The target is a PIN domain-containing protein from Cyclobacteriaceae.

Target sequence: MIVPDTNIWIEFFKQSDHITPQIKDLLKHRQIATLEPIFSELIYGVRTNDEKEIVLSYWRILPKLNFSLLKAAEFANSNNYLNLGIGLIDAVIIEPVISNNLKLWTLDKKISRVVDAQFLY

Starting nanobody, numbered sequentially along its chain: QVQLQESGGGLVQAGGSLRLSCAASGSIVSKFSMGWYRQAPGKQRELVAHSAFEDFGVYADSVKGRFTISRDNAKNTVYLQMNSLKPEDTAVYYCNAFKGFGRGPYYRYWGQGTQVTVSS

Modelled complex:
């Protein structure tokens, strides 16, 4: 299972030529899971009700990981994320991916330099 | 400019079926996200089905299992197969094409709509 971060989803909804073919394949083969913080960021950023409805249509069909704000905060503190410039919302995304032994798909080089390669897509 | 033209609407009895078509001018179906929306009198327009690419669709809960979106990129056409129709499906149905998302540039086109009326 692959967990695309918020920016990957934005590129998919834009129909970006670079990202869309890979997401198509993962969606067809049911290889995508998500987190409420990711779709919360997507909903926060929509411009119209039509965009919101599209985002919510994907939210309804995707497998969802459980997460804990406090568990993610403890994880981020133990890994010194504050000094590495990794925010709490990123930690809330990263921690469940690692604890479920899944792979995070991210465009953020700060995250990909910190997260062990076995947890990166 | 892109133009979308819906067809296939009409009057049907509950339990019946209709197939809507949306012909696009220009070669956009392969490059755009395609969708069907509907608007009943006095209600907000709502998403019915969305297809980001061929052989994939997401649906509103109210139509899941009854409606199927499909697209034919070669014919530049999008379809909505509507089965087991109910009176609450009565609405004007709109085809939509869009590319882009959020605060970036994006393109959005709407058809003129086709009336679907389901009698009880």
């Amino acid at each position: 299972m692959i967990v695309p971060d918020t920016n990957i989803w934005i590129e998919f909804f834009k129909q970006s030529d670079h990202i869309t073919p890979q997401i198509k394949d993962l969606l067809k083969h049911r290889q995508i899971a998500t987190l409420e913080p990711i779709f919360s960021e997507l909903i926060y950023g929509v411009r119209t009700n039509d965009e919101k409805e599209i985002v919510l249509s994907y939210w309804r069909i995707l497998p969802k990981l459980n997460f804990s704000l406090l568990k993610a905060a403890e994880f981020a503190n133990s890994n010194n994320y504050l000094n590495l410039g990794i925010g709490l919302i990123d930690a809330v995304i990263i921690e469940p991916v690692i604890s479920n032994n899944l792979k995070l798909w991210t465009l953020d080089k700060k995250i990909s330099r910190v997260v062990d390669a076995q947890f990166l897509y | 400019q892109v133009q979308l033209q819906e067809s296939g609407g009409g009057l049907v009895q509950a339990g019946g079926s209709l197939r809507l078509s949306c012909a696009a001018s220009g070669s956009i179906v392969s490059k755009f996200s395609m969708g069907w929306y509907r608007q009943a009198p006095g209600k907000q327009r709502e998403l019915v089905a969305h297809s980001a690419f061929e052989d994939f669709g997401v649906y509103a809960d109210s139509v899941k299992g009854r409606f199927t979106i499909s697209r034919d990129n070669a014919k530049n056409t999008v379809y909505l197969q509507m089965n087991s129709l109910k009176p609450e499906d009565t609405a004007v149905y709109y085809c939509n094409a869009f590319k882009g998302f959020g605060r970036g540039p994006y393109y959005r086109y709407w058809g003129q709509g086709t009336q679907v009326t389901v009698s009880s």

All structures and outcomes here are computed, so each verdict comes from a prediction rather than an experiment.

Problem: With the starting nanobody as the template, what does R103H in CDR3 do?

Solution: The swap is predicted to be tolerated, and the template stays. Arg103 lies near the target's Arg47, two positive charges together, while histidine only grazes that residue. Easing the repulsion brings no clear gain, which suggests it costs little.

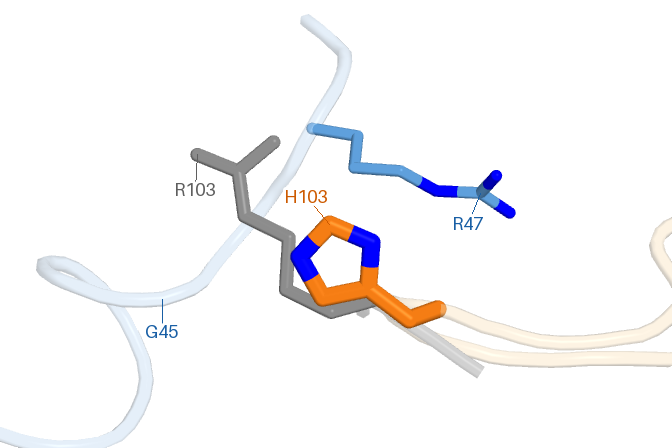
R103H near the target's Gly45 and Arg47, with the old side chain gray, the new one orange and target residues blue. Each close-up shows one of several predicted models, with close polar atoms joined by dashes; the discussion ignores those that don't recur across predictions.

Problem: How does G102L, also in CDR3, fare?

Solution: The modelled interaction gets weaker, and the swap is dropped. Gly102 hydrogen-bonds through its backbone to the target's Glu51. The leucine design has no reliable predicted placement, so its contacts cannot be read. The loop may need glycine's small size or backbone freedom here.

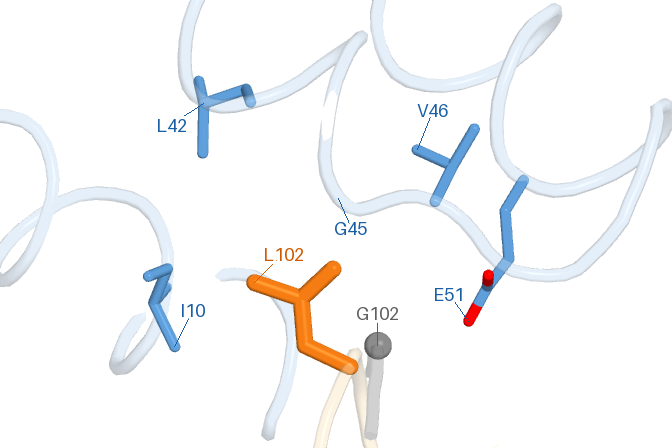
G102L with the target's Ile10, Leu42, Gly45, Val46 and Glu51.

Problem: What happens when Y59W enlarges an aromatic side chain in CDR2?

Solution: This is predicted to be damaging, so Tyr59 stays. The tyrosine only brushes the target's Arg60, and the tryptophan design cannot be placed on the target with certainty. So light a contact does not explain the loss.

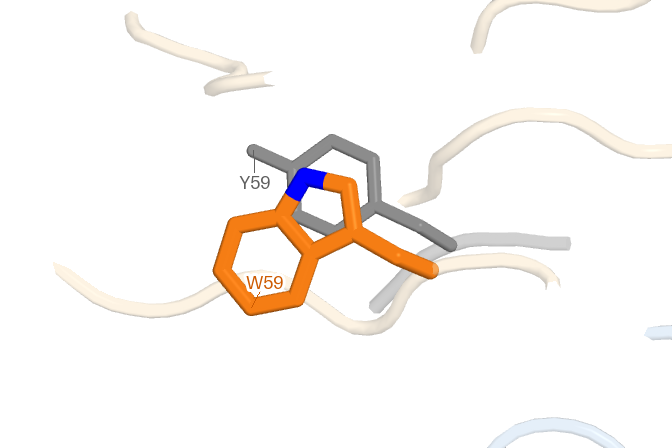
Y59W, with no target residue close enough to be drawn.

Problem: What follows from putting proline into CDR2 with A52P?

Solution: The modelled interaction gets much stronger, and this design becomes the template. Alanine and proline both rest against the target's Phe12, but the surroundings shift. The binder's Glu54 gains a salt bridge to the target's Lys24, and its Gly100 gains a backbone-to-backbone hydrogen bond with the target's Phe13.

The binder's Phe101 trades the target's Lys14 and Val55 for Leu42, while its Phe56 leaves the target's Tyr58. Proline restricts the backbone and offers a nonpolar ring, so it may hold CDR2 in a shape that seats the whole binder better.

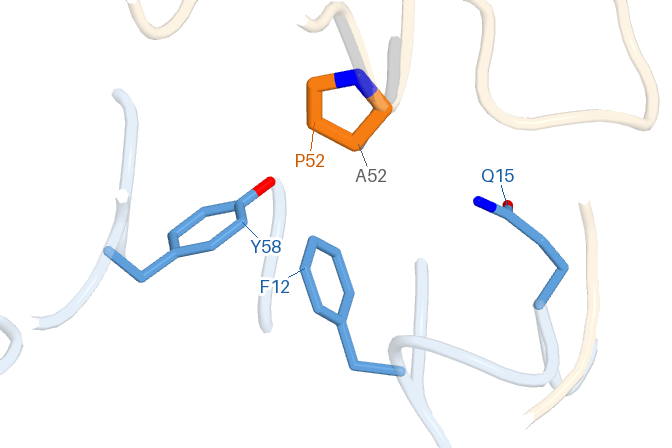
A52P with the target's Phe12, Gln15 and Tyr58.

Problem: How does the template respond to G104Y in CDR3?

Solution: The prediction is essentially unchanged, and the swap is not kept. Gly104 has no consistent partner, whereas tyrosine lies against the target's Ile10 and Lys14. There is room for a ring, but added contact is not automatically an advantage.

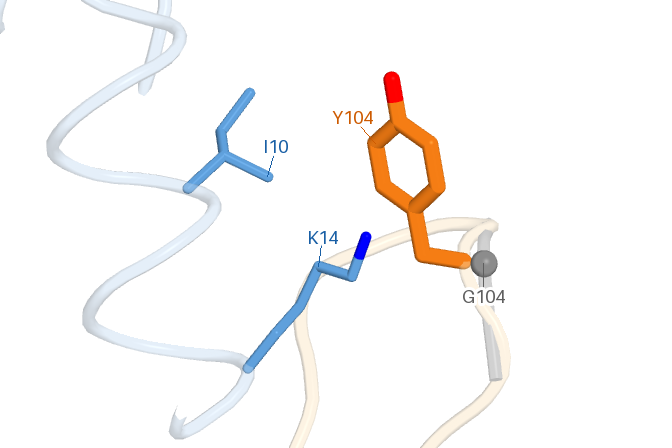
G104Y with the target's Ile10 and Lys14.

Problem: What does one more methyl group, from V58I in CDR2, do?

Solution: It is predicted to be advantageous, and Ile58 joins the template. Both side chains touch the target's Ser57, Tyr58 and Ile61, and isoleucine probably fills this largely nonpolar helix surface more fully. The binder's His50 moves its hydrogen bond from the target's Tyr58 to Ser57. The salt bridge from the binder's Glu54 to the target's Lys24 disappears, so it seems dispensable.

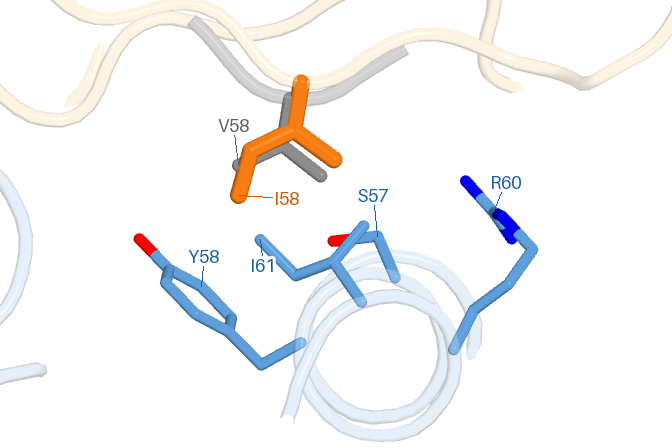
V58I with the target's Ser57, Tyr58, Arg60 and Ile61.

Problem: What is the effect of adding a hydroxyl in CDR1 with F32Y?

Solution: The modelled interaction holds about level, leaving the template as it is. Either ring only skims the target's Gln15, and the hydroxyl finds no partner on the target.

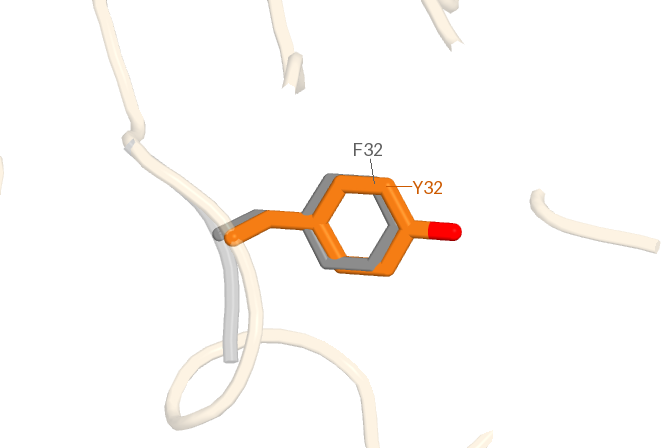
F32Y, with no target residue near enough to be shown.

Problem: What happens when F53D puts an acid into CDR2?

Solution: The modelled interaction weakens, so Phe53 remains. Its ring lies against the target's Phe12, Lys24, Leu27 and Lys28, whereas aspartate keeps only Lys24. The binder's Pro52 also loses the target's Phe12, and its Tyr37 loses a hydrogen bond to the target's Asp50 backbone. A new salt bridge from the binder's Asp55 to the target's Lys28 does not compensate. Despite its lysines, this patch appears to want nonpolar cover.

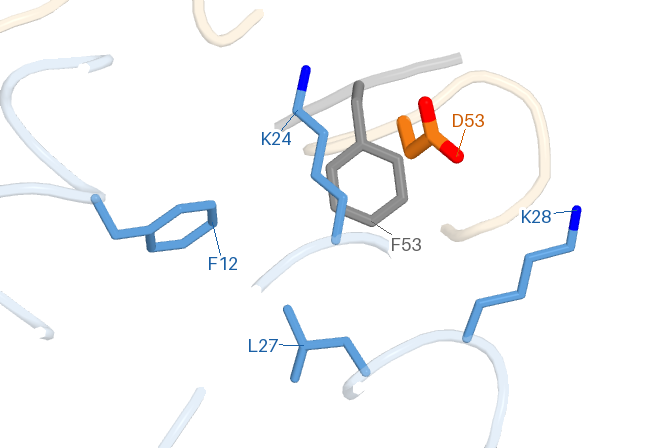
F53D with the target's Phe12, Lys24, Leu27 and Lys28.

Problem: How does R108Q, which removes a charge from CDR3, fare?

Solution: The swap is predicted to be advantageous and is carried into the template. Arg108 hydrogen-bonds to the target's Thr48 and forms a salt bridge with its Asp50, while glutamine makes no lasting contact. Meanwhile the binder's Tyr106 gains a hydrogen bond to the target's Glu51. Removing the arginine may let the loop settle better, though the contacts alone do not establish why.

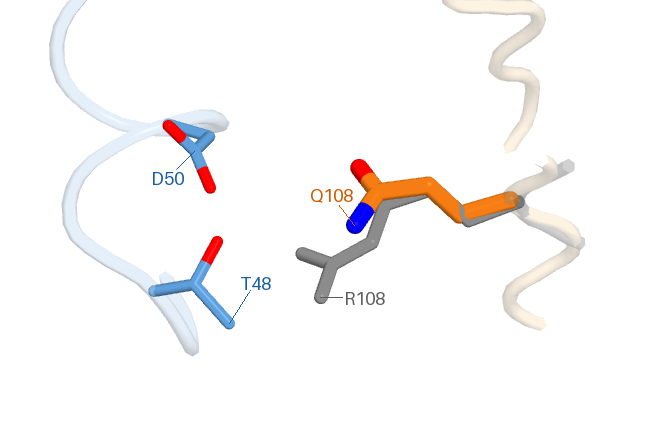
R108Q with the target's Thr48 and Asp50.

Problem: What comes of G100L in CDR3?

Solution: The modelled interaction gets much weaker, and Gly100 is retained. Leucine keeps glycine's backbone hydrogen bond to the target's Phe13 and adds contact with Phe13, Glu51 and Ile54. Despite this and some gains elsewhere, the binder's Tyr59 and Asp61 lose their bonds to the target's Arg60, and its Phe98 leaves the target's Glu51. The bulk may act as a wedge, shifting the binder.

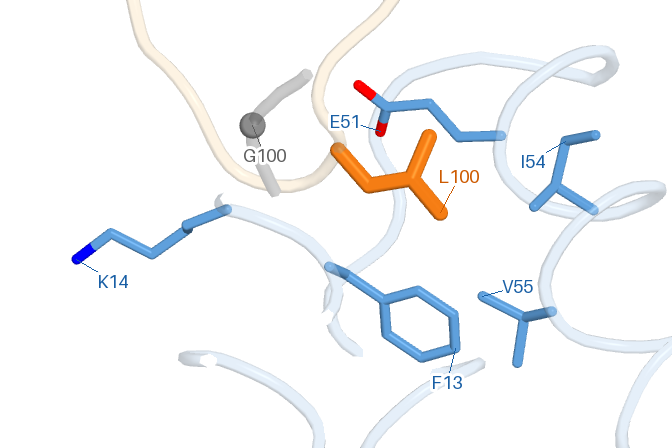
G100L with the target's Phe13, Lys14, Glu51, Ile54 and Val55.

Problem: What does lengthening a CDR2 acid with D55E do?

Solution: It is predicted to be tolerated, with no gain to carry forward. Asp55 is only just in reach of the target's Lys28, and glutamate has no consistent contact. The salt bridge between the binder's Asp61 and the target's Arg60 also goes, apparently at little cost.

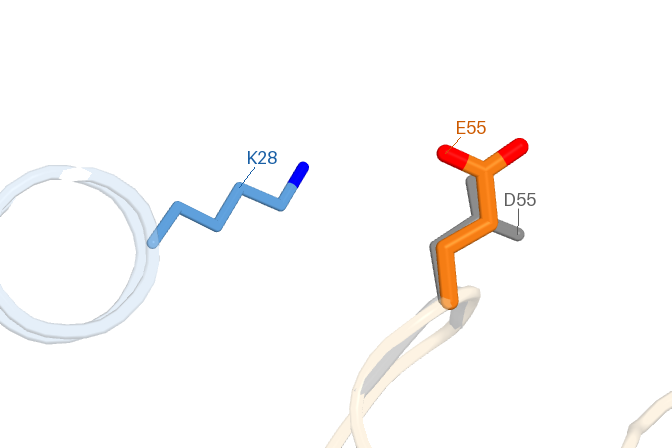
D55E with the target's Lys28.

Problem: How does G102D in CDR3 compare with the template?

Solution: It is predicted to be severely damaging and is discarded. The Gly102 backbone now hydrogen-bonds to the target's Arg47 and Glu51, but aspartate keeps only the Arg47 bond. The binder's Tyr106 loses its hold on the target's Thr48 and Glu51. Repulsion from Glu51 may contribute, but uncharged leucine also fares badly here, so the likelier shared cause is the loss of glycine.

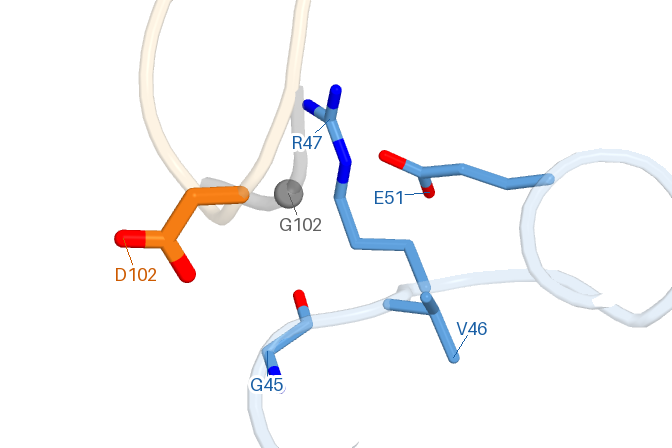
G102D with the target's Gly45, Val46, Arg47 and Glu51.

Problem: What happens when Y107D replaces a CDR3 ring with an acid?

Solution: The modelled interaction is about the same, so the template stands. Neither residue engages the target steadily, which probably explains why such a drastic change passes. The binder's His50 gains contacts with the target's Ile54 and Tyr58, without clear benefit.

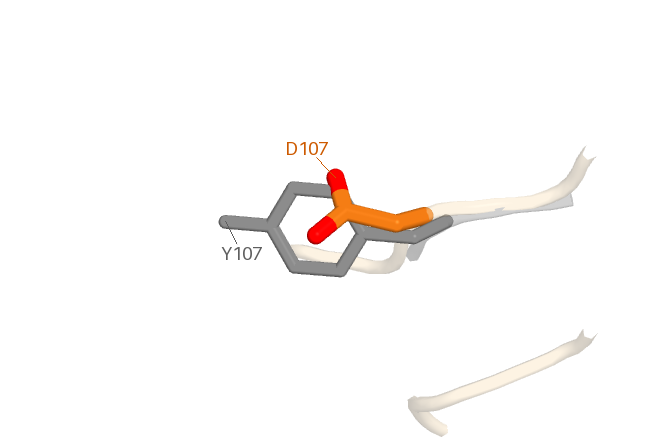
Y107D, with no target residue within drawing range.

Problem: How does K99Y, in the same loop, turn out?

Solution: A large weakening is predicted, and Lys99 stays. Both residues lie against the target's Gln15, so the local contact does not explain it. Farther off, the binder's Tyr37, His50 and Tyr59 lose hydrogen bonds to the target's Asp50, Ser57 and Arg60, respectively. The ring may disturb how the binder sits.

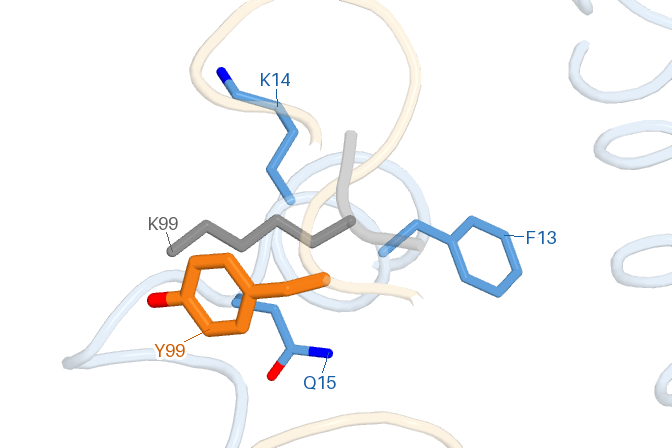
K99Y with the target's Phe13, Lys14 and Gln15.

Problem: What does removing a CDR3 side chain with F98G do?

Solution: The modelled interaction gets weaker, and the swap is set aside. Phe98 covers the target's Glu51 and Ile54, while glycine makes no steady contact. Bonds from the binder's Tyr59 and Asp61 to the target's Arg60 also go, as does one from its Tyr106 to the target's Thr48. The ring likely both covers the helix and supports the loop.

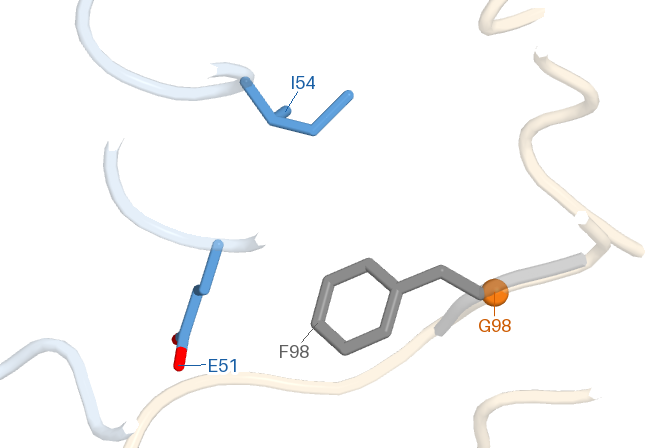
F98G with the target's Glu51 and Ile54.

Problem: What results from exchanging one nonpolar CDR3 residue for another with F101M?

Solution: This is predicted to be damaging, so Phe101 is kept. The ring nestles among the target's Ile10, Phe13, Leu42, Gly45 and Val46. Methionine retains only Phe13 and lies instead toward Glu51, Ile54 and Val55, while the binder's Tyr106 loses its hydrogen bond to the target's Thr48. A flat, rigid ring seems to fit this pocket better than a flexible chain.

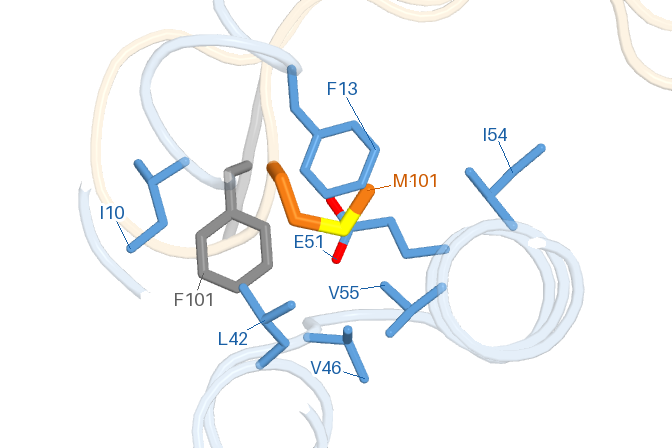
F101M with the target's Ile10, Phe13, Leu42, Val46, Glu51, Ile54 and Val55.

The best design overall carries A52P, V58I and R108Q, and its modelled interaction is much stronger than the starting nanobody's.

Final sequence: QVQLQESGGGLVQAGGSLRLSCAASGSIVSKFSMGWYRQAPGKQRELVAHSPFEDFGIYADSVKGRFTISRDNAKNTVYLQMNSLKPEDTAVYYCNAFKGFGRGPYYQYWGQGTQVTVSS

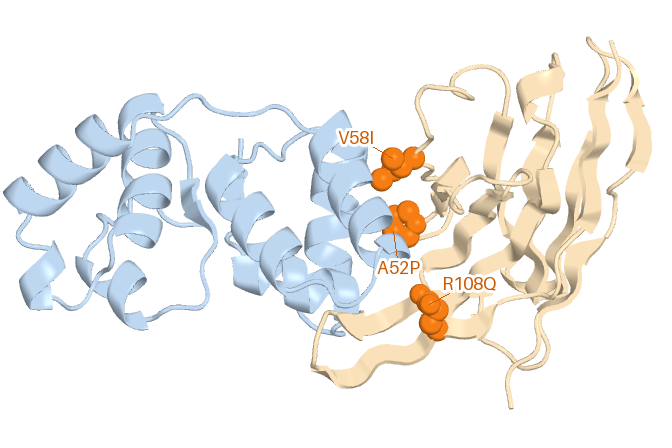
The whole final complex, with the target pale blue, the binder pale orange and the side chains that differ from the start as orange spheres.

Against this target, the predictions favor well-fitted nonpolar side chains. In CDR2, that means Pro52 against the target's Phe12 and Tyr58, Phe53 over its Phe12, Leu27 and neighboring lysines, and Ile58 beside its Ser57, Tyr58 and Ile61. In CDR3, they favor Phe98 over the target's Glu51 and Ile54, and Phe101 in the pocket around its Ile10, Phe13 and Leu42. On either side of that ring, the binder's Gly100 and Gly102 supply backbone hydrogen bonds. Its Tyr106 bonds to the target's Thr48 and Glu51, and glutamine is preferred to arginine at binder position 108.

Among the untested framework residues, the binder's Tyr37, Arg45 and Trp110 gather around the target's Asp50. Binder positions 32, 55, 103, 104 and 107 each accept the one swap tried. The predictions argue against adding side chains at 100 or 102, removing the rings at 53, 98 or 101, and introducing tryptophan at 59 or tyrosine at 99. Extra contacts or salt bridges alone are no guide to a stronger modelled interaction.